# An antibody Fv against a Chlamydiota NET domain-containing protein

The target is a NET domain-containing protein from a Chlamydiota bacterium, possibly a single domain of it. The site combines its N-terminus, a helical face and a short strand with flanking loops. All structures and binding effects here are inferred by computation, not observed.

Target sequence: MDSKEYEKRRYFLESLKKLHASEYGDIVRILKQEGVTYSENTNGIFFDVSKITQKAFNALEKFMNFVNMNRKELADREKIINKLSSHPK

Starting Fv: VH: EVQLVESGGGLIQPGGSLRLSCSASEFTLSEYVMTWVRQAPGKGLEWVSIIFPAGDSNYADSVKGRFSISRDDSRNTLYLQMNSLRAEDTAVYYCAREPQFGSLFGNTIGRGIWGQGTMVTVSS VL: QSALTQPPSASGSPGQSVTISCTGTRSDVGDLEFVSWYQQHPGKAPKLIISEVSARASGVPARFSGSKSGNRASLTVSGLQTEDEADYYCSSDIGGKSKIVFGTGTKVTVL

Predicted complex (target, then binder):
Amino acid sequence: MDSKEYEKRRYFLESLKKLHASEYGDIVRILKQEGVTYSENTNGIFFDVSKITQKAFNALEKFMNFVNMNRKELADREKIINKLSSHPK
Amino acid sequence: EVQLVESGGGLIQPGGSLRLSCSASEFTLSEYVMTWVRQAPGKGLEWVSIIFPAGDSNYADSVKGRFSISRDDSRNTLYLQMNSLRAEDTAVYYCAREPQFGSLFGNTIGRGIWGQGTMVTVSS
Amino acid sequence: QSALTQPPSASGSPGQSVTISCTGTRSDVGDLEFVSWYQQHPGKAPKLIISEVSARASGVPARFSGSKSGNRASLTVSGLQTEDEADYYCSSDIGGKSKIVFGTGTKVTVL
Repeated sequence: MDSKEYEKRRYFLESLKKLHASEYGDIVRILKQEGVTYSENTNGIFFDVSKITQKAFNALEKFMNFVNMNRKELADREKIINKLSSHPK
Repeated sequence: EVQLVESGGGLIQPGGSLRLSCSASEFTLSEYVMTWVRQAPGKGLEWVSIIFPAGDSNYADSVKGRFSISRDDSRNTLYLQMNSLRAEDTAVYYCAREPQFGSLFGNTIGRGIWGQGTMVTVSS
Repeated sequence: QSALTQPPSASGSPGQSVTISCTGTRSDVGDLEFVSWYQQHPGKAPKLIISEVSARASGVPARFSGSKSGNRASLTVSGLQTEDEADYYCSSDIGGKSKIVFGTGTKVTVL
């Protein structure tokens, strides 16, 4: 891992911290599928983003892209609904 | 158990050279981001250099062109080659393993590891 | 001038809280995205307390907490104990440069 990948993974970790609790199970599923060693307790899920394989990191990245696209799509639909429900007078 | 031990410090005249060593125990040094940090007597901490697992590195502006960070993976040892030493380079030099990042959904991370430091004195 | 400025000292009585600030004063440190905090007792090596703004290092008591807002990060020590008397340093990455900068340091005194 070079300095550029290190920075990419640091910023990616910050985006993972913004996930909703309903999305935590999907992260665990990906970690299991990619064979990532992790620990879990009442305080959260612990794994080293800096040490996972590129394949595992790419899988997590794809999930975050899906989450971000879904959030954007829902936000766009809300704007349309608000526009339609507002009084155009 | 897991530890870092610095060596190679001493008294040197201005313009001289020294090579500091940092031996790692119970972990593979090349898998981690490693740094050198120094502290002049009675002063604060100053970052000196960083090396990434791939071998790329960077330096504080104050030492760039004079200092070189490297490692020998077969000896599990980190080095700091210091050339053209100046009085302002006088400090205790620490090697450190950067903490792992990836404590997802929790506030607990792995511990950072620092050595005990080695003293470099640059004086005529 | 240091890119990260801390108050030179702070004090509190046992059981009280002390908050130490760490403020970015140069444009190249940005919004302090990856802040760490270190504790150093006299004659000892620094010890990592907090990294990634608020994540406590292994074995660090819950009375240590970190936060940030914009170009200012804070370390709070609640339930102050005599062993908390030490020097404290923040550090931050200079974004995209693979460089680290330390704060000016704060001496905490337990009264």

Binder residues are marked HC (heavy chain) or LC (light chain), and unmarked residues are the target's. Numbering is sequential along each chain, not an antibody scheme. Initially, CDR-H3 follows the strand around Ile45–Phe47, CDR-H2 meets Met1–Tyr6, and the LC faces the helix from Glu7 to Lys17. Each design is compared with the baseline, the best design so far.

## The CDR-H3 tip and its surroundings

The first design is HC F105M with LC S98Y. HC Phe105 rests against Leu19, Tyr24 and Ile45, while LC Ser98 grazes Ser3 and Glu7. The variant's affinity is estimated to be close to the baseline's, so neither mutation is kept. The methionine meets Tyr24 and Gly44, and the tyrosine meets Tyr6 and Glu7. The HC ring appears replaceable.

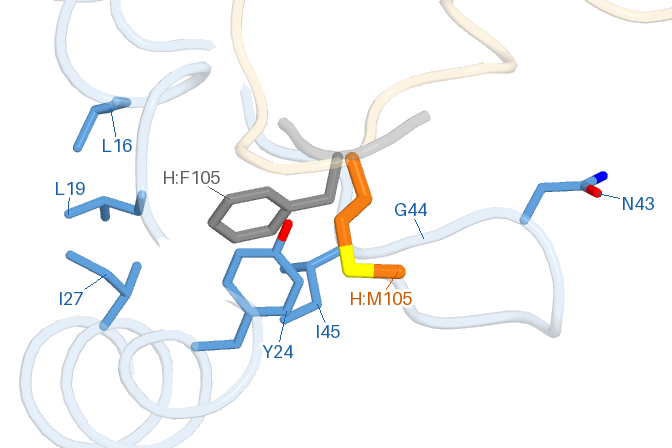
HC F105M near Leu19, Tyr24 and Ile45, with the old side chain gray, the new one orange and target residues blue. The close-ups each come from a single predicted structure, whose polar contacts are dashed; the discussion ignores those that don't recur across predictions.

Next, HC Q100E/F105P accompanies LC E33F/G95P. HC Gln100 hydrogen-bonds to Asp48, HC Phe105 lies by Tyr24, LC Glu33 hydrogen-bonds to Tyr11, and LC Gly95 has no lasting contact. The predicted grip is tighter than before, and this becomes the baseline. LC Phe33 covers Arg10, Tyr11 and Glu14, LC Pro95 reaches Tyr11, and HC Pro105 retains Tyr24. Burying Tyr11 and stiffening the loops may outweigh placing HC Glu100 beside the like-charged Asp48, though no mutation is isolated.

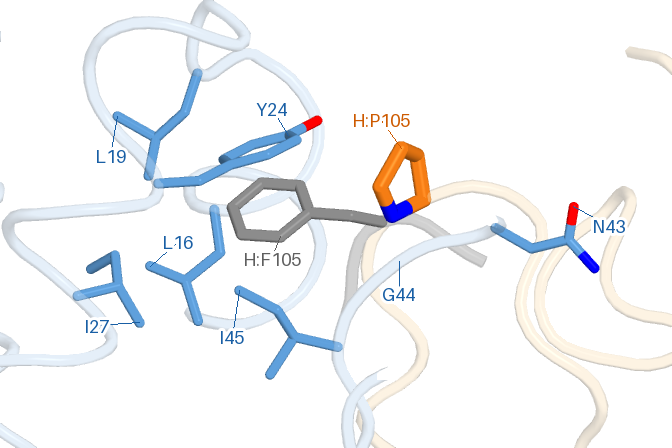
HC F105P beside Leu19, Tyr24 and Ile45.

HC P53F/G106Y enlarges residues that only brush Met1 and Asn43, respectively. As a result, predicted affinity decreases, and the baseline stays. The phenylalanine reaches Met1 and Ser50 and the tyrosine Lys17, but HC Phe52 loses Asp2, and LC Phe33 loses Arg10 and Glu14. The added bulk may disturb the fit.

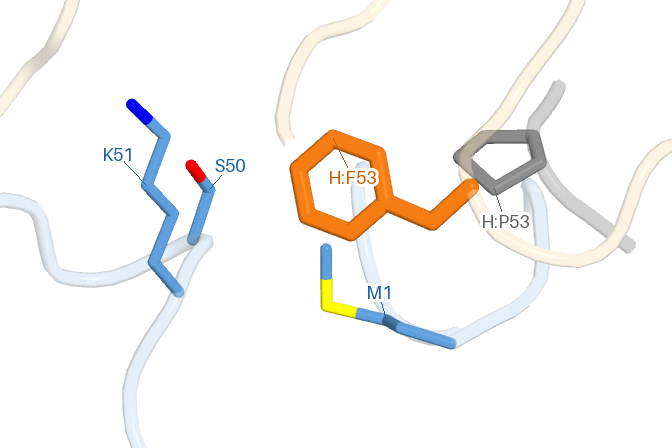
HC P53F with Met1, Ser50 and Lys51.

HC L104I/P105F alters a leucine that touches Leu16 and Lys17 and bonds to Ile45 backbone to backbone, plus the proline against Tyr24. The prediction shows no real departure from the baseline, which stands. The isoleucine keeps that bond and contacts Leu16, Ile45 and Phe47, while the ring meets Leu19 and Tyr24. This hydrophobic patch seems to accept either pair.

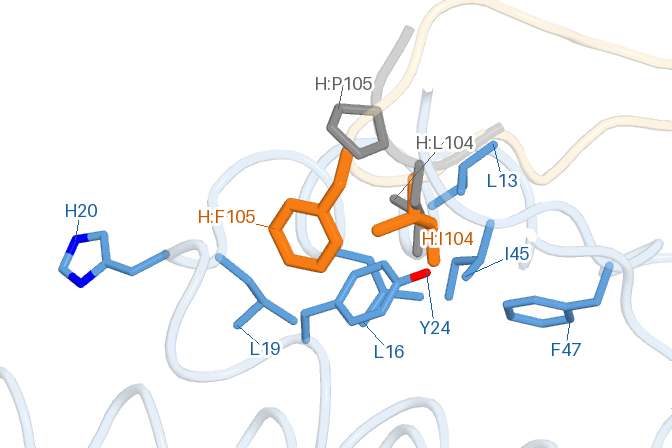
HC L104I/P105F among Leu16, Leu19, Tyr24, Ile45 and Phe47.

HC G106H with LC G96N replaces one glycine skimming Asn43 and another whose backbone bonds to Glu7. The pair is predicted to be neutral for binding and is not kept. The Glu7 bond survives, needing no particular side chain. The histidine meets Lys17, but LC Glu52 loses its salt bridge there, perhaps cancelling any gain.

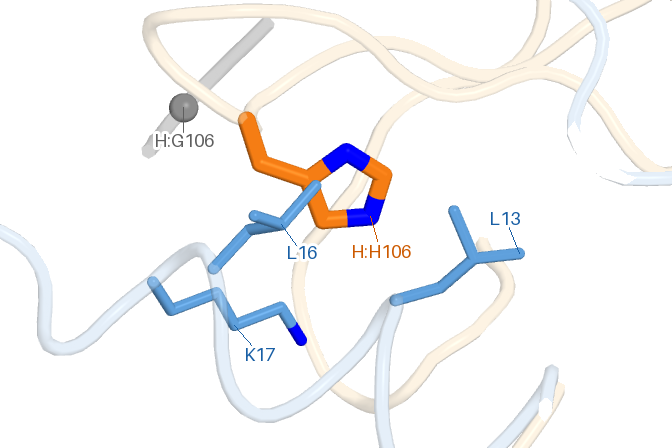
HC G106H near Leu13, Leu16 and Lys17, with the old binder overlaid on the new pose.

## The target's N-terminus and the strand

In HC D56T/T108A, the aspartate lies against Asp2 and hydrogen-bonds to Ser3's side chain and backbone, while the threonine grazes Phe46. The modelled binder holds the target far less firmly, and the pair is dropped. No reliable pose emerges, so contacts cannot explain the loss. Aspartate is, however, well suited to capping the start of a helix.

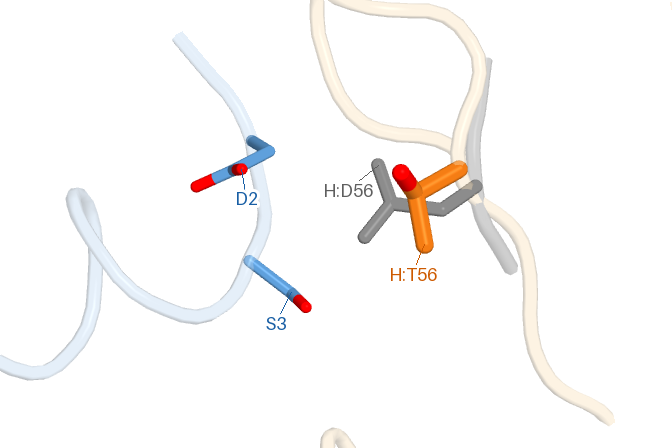
HC D56T next to Asp2 and Ser3.

HC D56I/F101L changes that aspartate along with a ring nestled among Tyr6, Arg9, Arg10, Leu13, Val49 and Ser50. Estimated affinity is far below the baseline's, and both are discarded. The binder cannot be placed with confidence. Isoleucine's side chain cannot hydrogen-bond, and leucine may underfill the pocket, so either could be responsible.

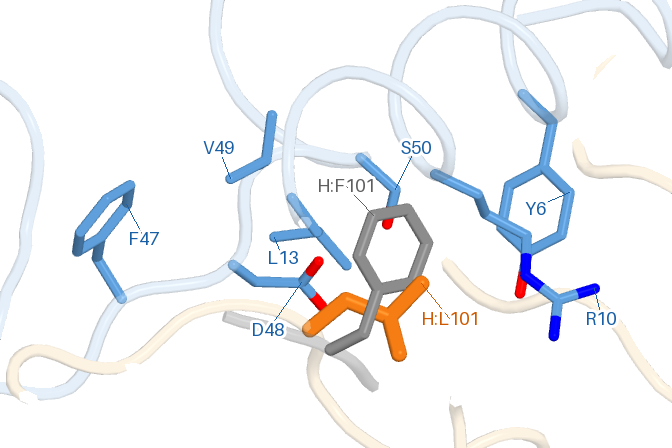
HC F101L amid Tyr6, Arg10, Leu13 and Val49.

Another design joins HC Y32I/D56A/G102N to LC F33L. HC Tyr32 touches Lys51, HC Asp56 holds Ser3, HC Gly102 skims Leu13 and the strand, and LC Phe33 covers Arg10, Tyr11 and Glu14. The computed grip is much looser, and nothing is kept. Without a trustworthy pose the cause is unresolved, although asparagine could crowd the strand.

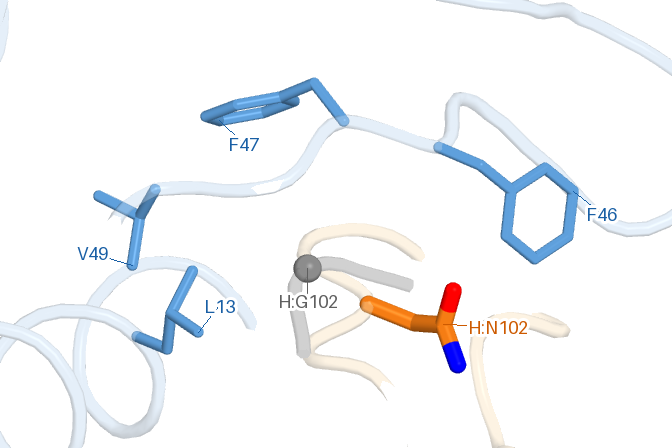
HC G102N with Leu13, Phe46, Phe47 and Val49.

HC F52Y/D56S/S103N/T108I changes the ring over Asp2, Ser3 and Tyr6, the aspartate at Ser3, and two residues that lightly touch Phe46. Predicted affinity holds, leaving the baseline in place. The tyrosine keeps the ring's contacts, the asparagine bonds to Asn43's backbone, and both it and the isoleucine rest on Phe46. The serine loses the Ser3 bonds, so these seem dispensable here, perhaps offset by the new contacts.

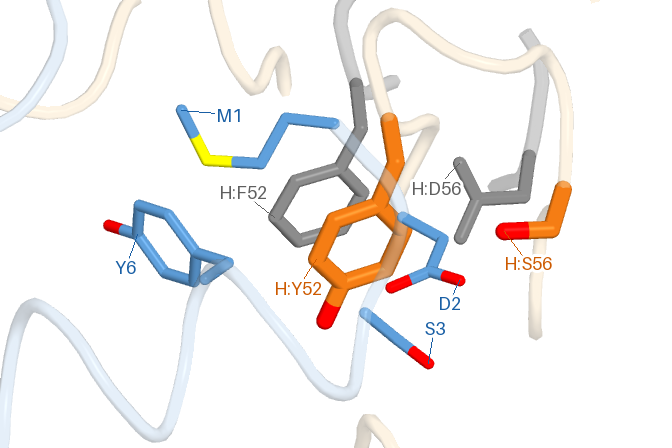
HC F52Y/D56S alongside Met1, Asp2, Ser3 and Tyr6.

HC E100K/S103T reverses the charge beside Asp48 and adds a methyl to a serine skirting the strand. The prediction is a decline from the baseline, so neither is adopted. The threonine touches Phe46. The lysine forms no salt bridge with Asp48 and approaches Lys51, possibly trading one repulsion for another.

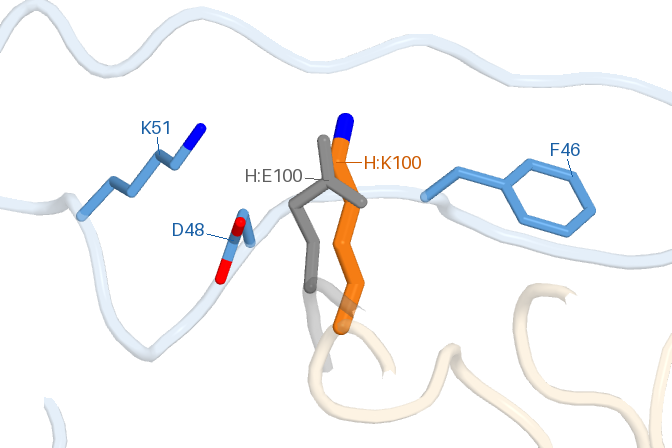
HC E100K with Phe46, Asp48 and Lys51.

HC F52Y/G106S adds a hydroxyl to the ring over Asp2, Ser3 and Tyr6, and replaces the glycine near Asn43. This is a predicted improvement for binding and becomes the baseline. The tyrosine keeps the same partners, the serine meets Leu16 and Lys17, and HC Leu104 gains Tyr24 and Ile27. A small side chain may settle the loop, but those leucine contacts also appear in designs that do not improve, so the explanation is incomplete.

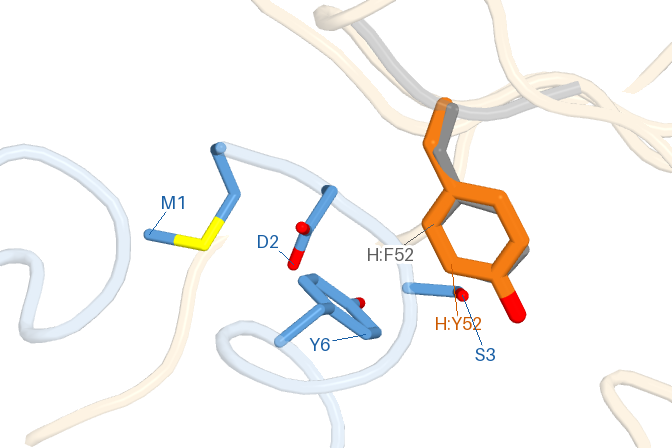
HC F52Y against Met1, Asp2, Ser3 and Tyr6.

## CDR-H3 and the flanking contacts

HC G102T/S103D alters a glycine that now bonds to Phe47's backbone and a serine resting on Phe46. The modelled binder holds the target much less firmly, and the pair is set aside. The aspartate stays on Phe46, but the backbone bond disappears. A branched side chain probably cannot fit so near the strand, and the added charge may also cost.

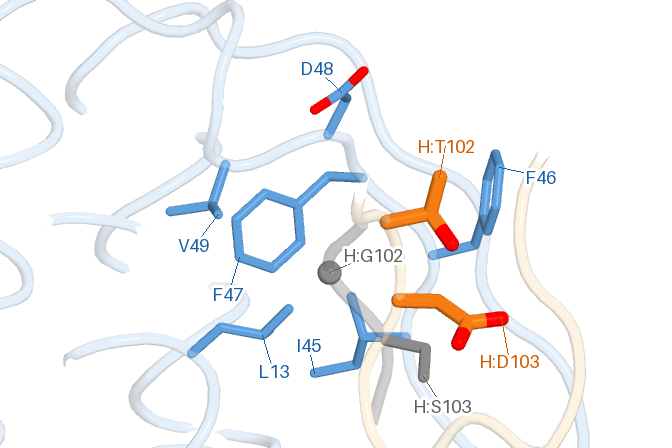
HC G102T/S103D along Ile45, Phe46, Phe47 and Asp48.

HC L104P/P105R replaces the leucine, which contacts Leu16, Tyr24 and Ile27 and bonds to Ile45, and the proline against Tyr24. Affinity is estimated to be far lower than the baseline's, and neither is retained. Both new residues touch Tyr24, but the backbone bonds to Ile45 and Phe47 vanish. Proline lacks an amide hydrogen, which plausibly breaks the strand pairing.

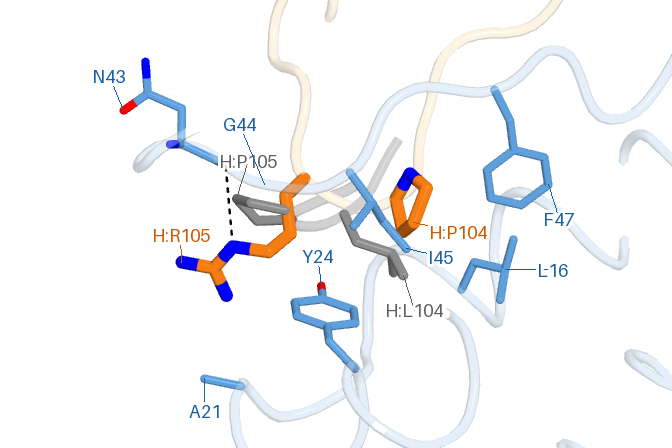
HC L104P/P105R near Leu16, Tyr24, Gly44 and Ile45.

HC E31F with LC F33Y changes a glutamate grazing Lys51 and a ring that now touches only Tyr11. The predicted grip is essentially unchanged, as is the baseline. The phenylalanine lies against Lys51 and the tyrosine keeps Tyr11, suggesting that either aromatic serves at LC 33.

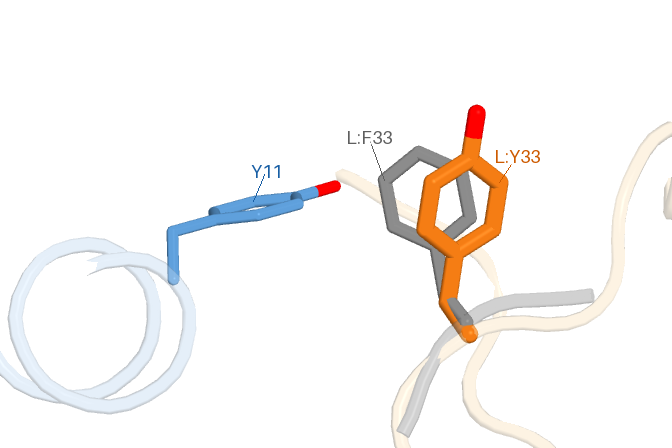
LC F33Y beside Tyr11.

HC L104P with LC F33L revisits the leucine at Leu16, Tyr24, Ile27 and Ile45, and the ring on Tyr11. Computed affinity falls sharply, and both are dropped. LC Leu33 keeps Tyr11, but the proline makes no sustained contact, and the Phe47 bond shifts from HC Gly102 to HC Ser103. The loop appears to slip out of register.

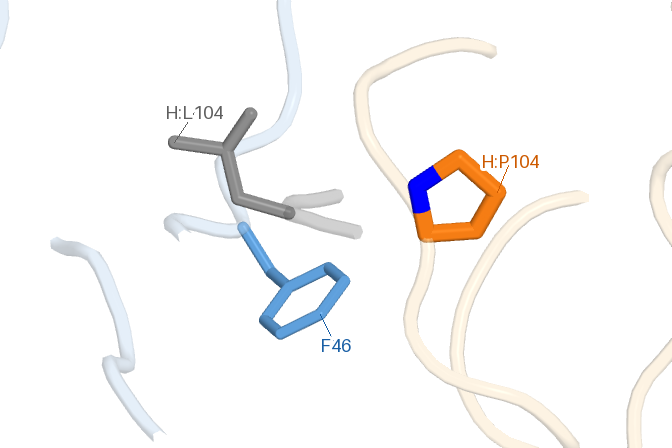
HC L104P near Phe46, with the old binder superimposed on the new pose.

HC Y52F/A54K/D56E/L104A changes three residues covering Met1–Ser3 and Tyr6, plus the leucine by Leu16, Tyr24 and Ile27. The prediction is a steep decline, and the baseline stands. CDR-H2 keeps its bonds to Met1 and Ser3, whereas HC Ala104 only brushes Phe46, and HC Pro105 leaves Tyr24. Losing the hydrophobic anchor is the likeliest cause.

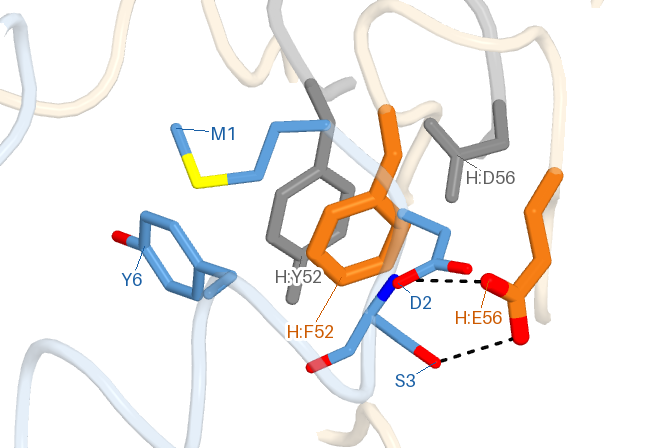
HC Y52F/D56E with Met1, Asp2, Ser3 and Tyr6.

LC F33L/S54P replaces the ring on Tyr11 and a serine glancing off Lys17. The pair is a predicted setback for binding and is not kept. The leucine touches Tyr11 and Glu14, and the proline remains marginal, while LC Glu52 loses Leu13. The contacts give no clear cause, though a flat ring may suit Tyr11 better.

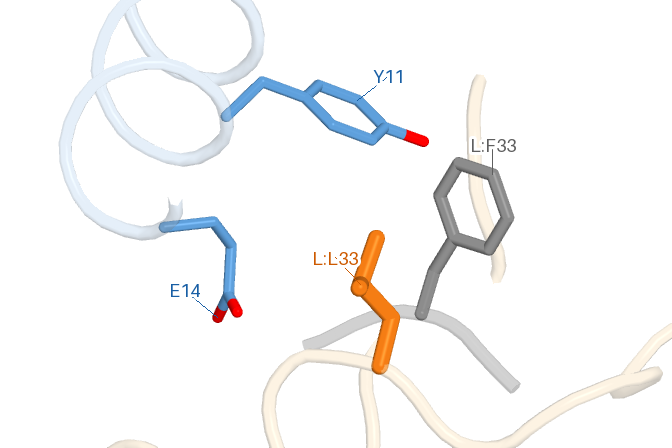
LC F33L next to Tyr11 and Glu14.

## The whole interface

The best design carries HC F52Y/Q100E/F105P/G106S and LC E33F/G95P. It is predicted to bind far better than the start, with moderate confidence in the modelled interface.

Final Fv: VH: EVQLVESGGGLIQPGGSLRLSCSASEFTLSEYVMTWVRQAPGKGLEWVSIIYPAGDSNYADSVKGRFSISRDDSRNTLYLQMNSLRAEDTAVYYCAREPEFGSLPSNTIGRGIWGQGTMVTVSS VL: QSALTQPPSASGSPGQSVTISCTGTRSDVGDLFFVSWYQQHPGKAPKLIISEVSARASGVPARFSGSKSGNRASLTVSGLQTEDEADYYCSSDIPGKSKIVFGTGTKVTVL

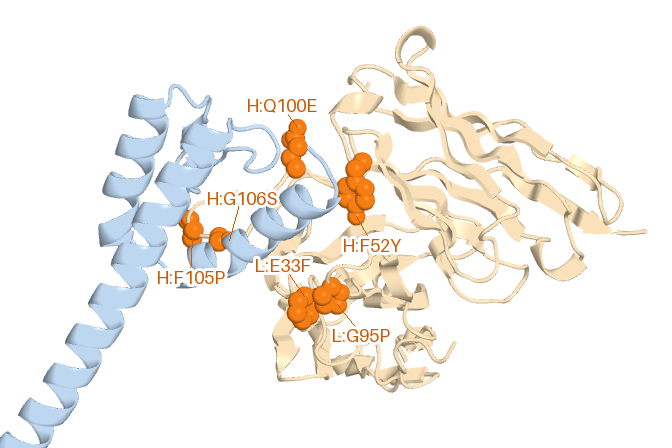
The final complex, with the target pale blue, the binder pale orange and side chains that differ from the start as orange spheres.

The predictions favor a CDR-H3 that pairs with the backbone of Ile45, Phe47 and Val49. That loop carries phenylalanine at HC 101 between Tyr6 and Leu13, glycine at HC 102, and leucine or isoleucine at HC 104 against Leu16. HC 105 accepts several nonpolar residues beside Tyr24, and serine fares best at HC 106.

Around this core, they favor an aromatic at HC 52 over Tyr6, aspartate or possibly serine at HC 56 by Ser3, and an aromatic at LC 33 on Tyr11. LC Asp93 supplies a salt bridge to Arg10, though it is never varied.

They disfavor larger residues at HC 102, proline or alanine at HC 104, threonine or nonpolar residues at HC 56, lysine at HC 100 and leucine at LC 33. Every design combines mutations, so these preferences remain inferences, firmest where a pattern recurs.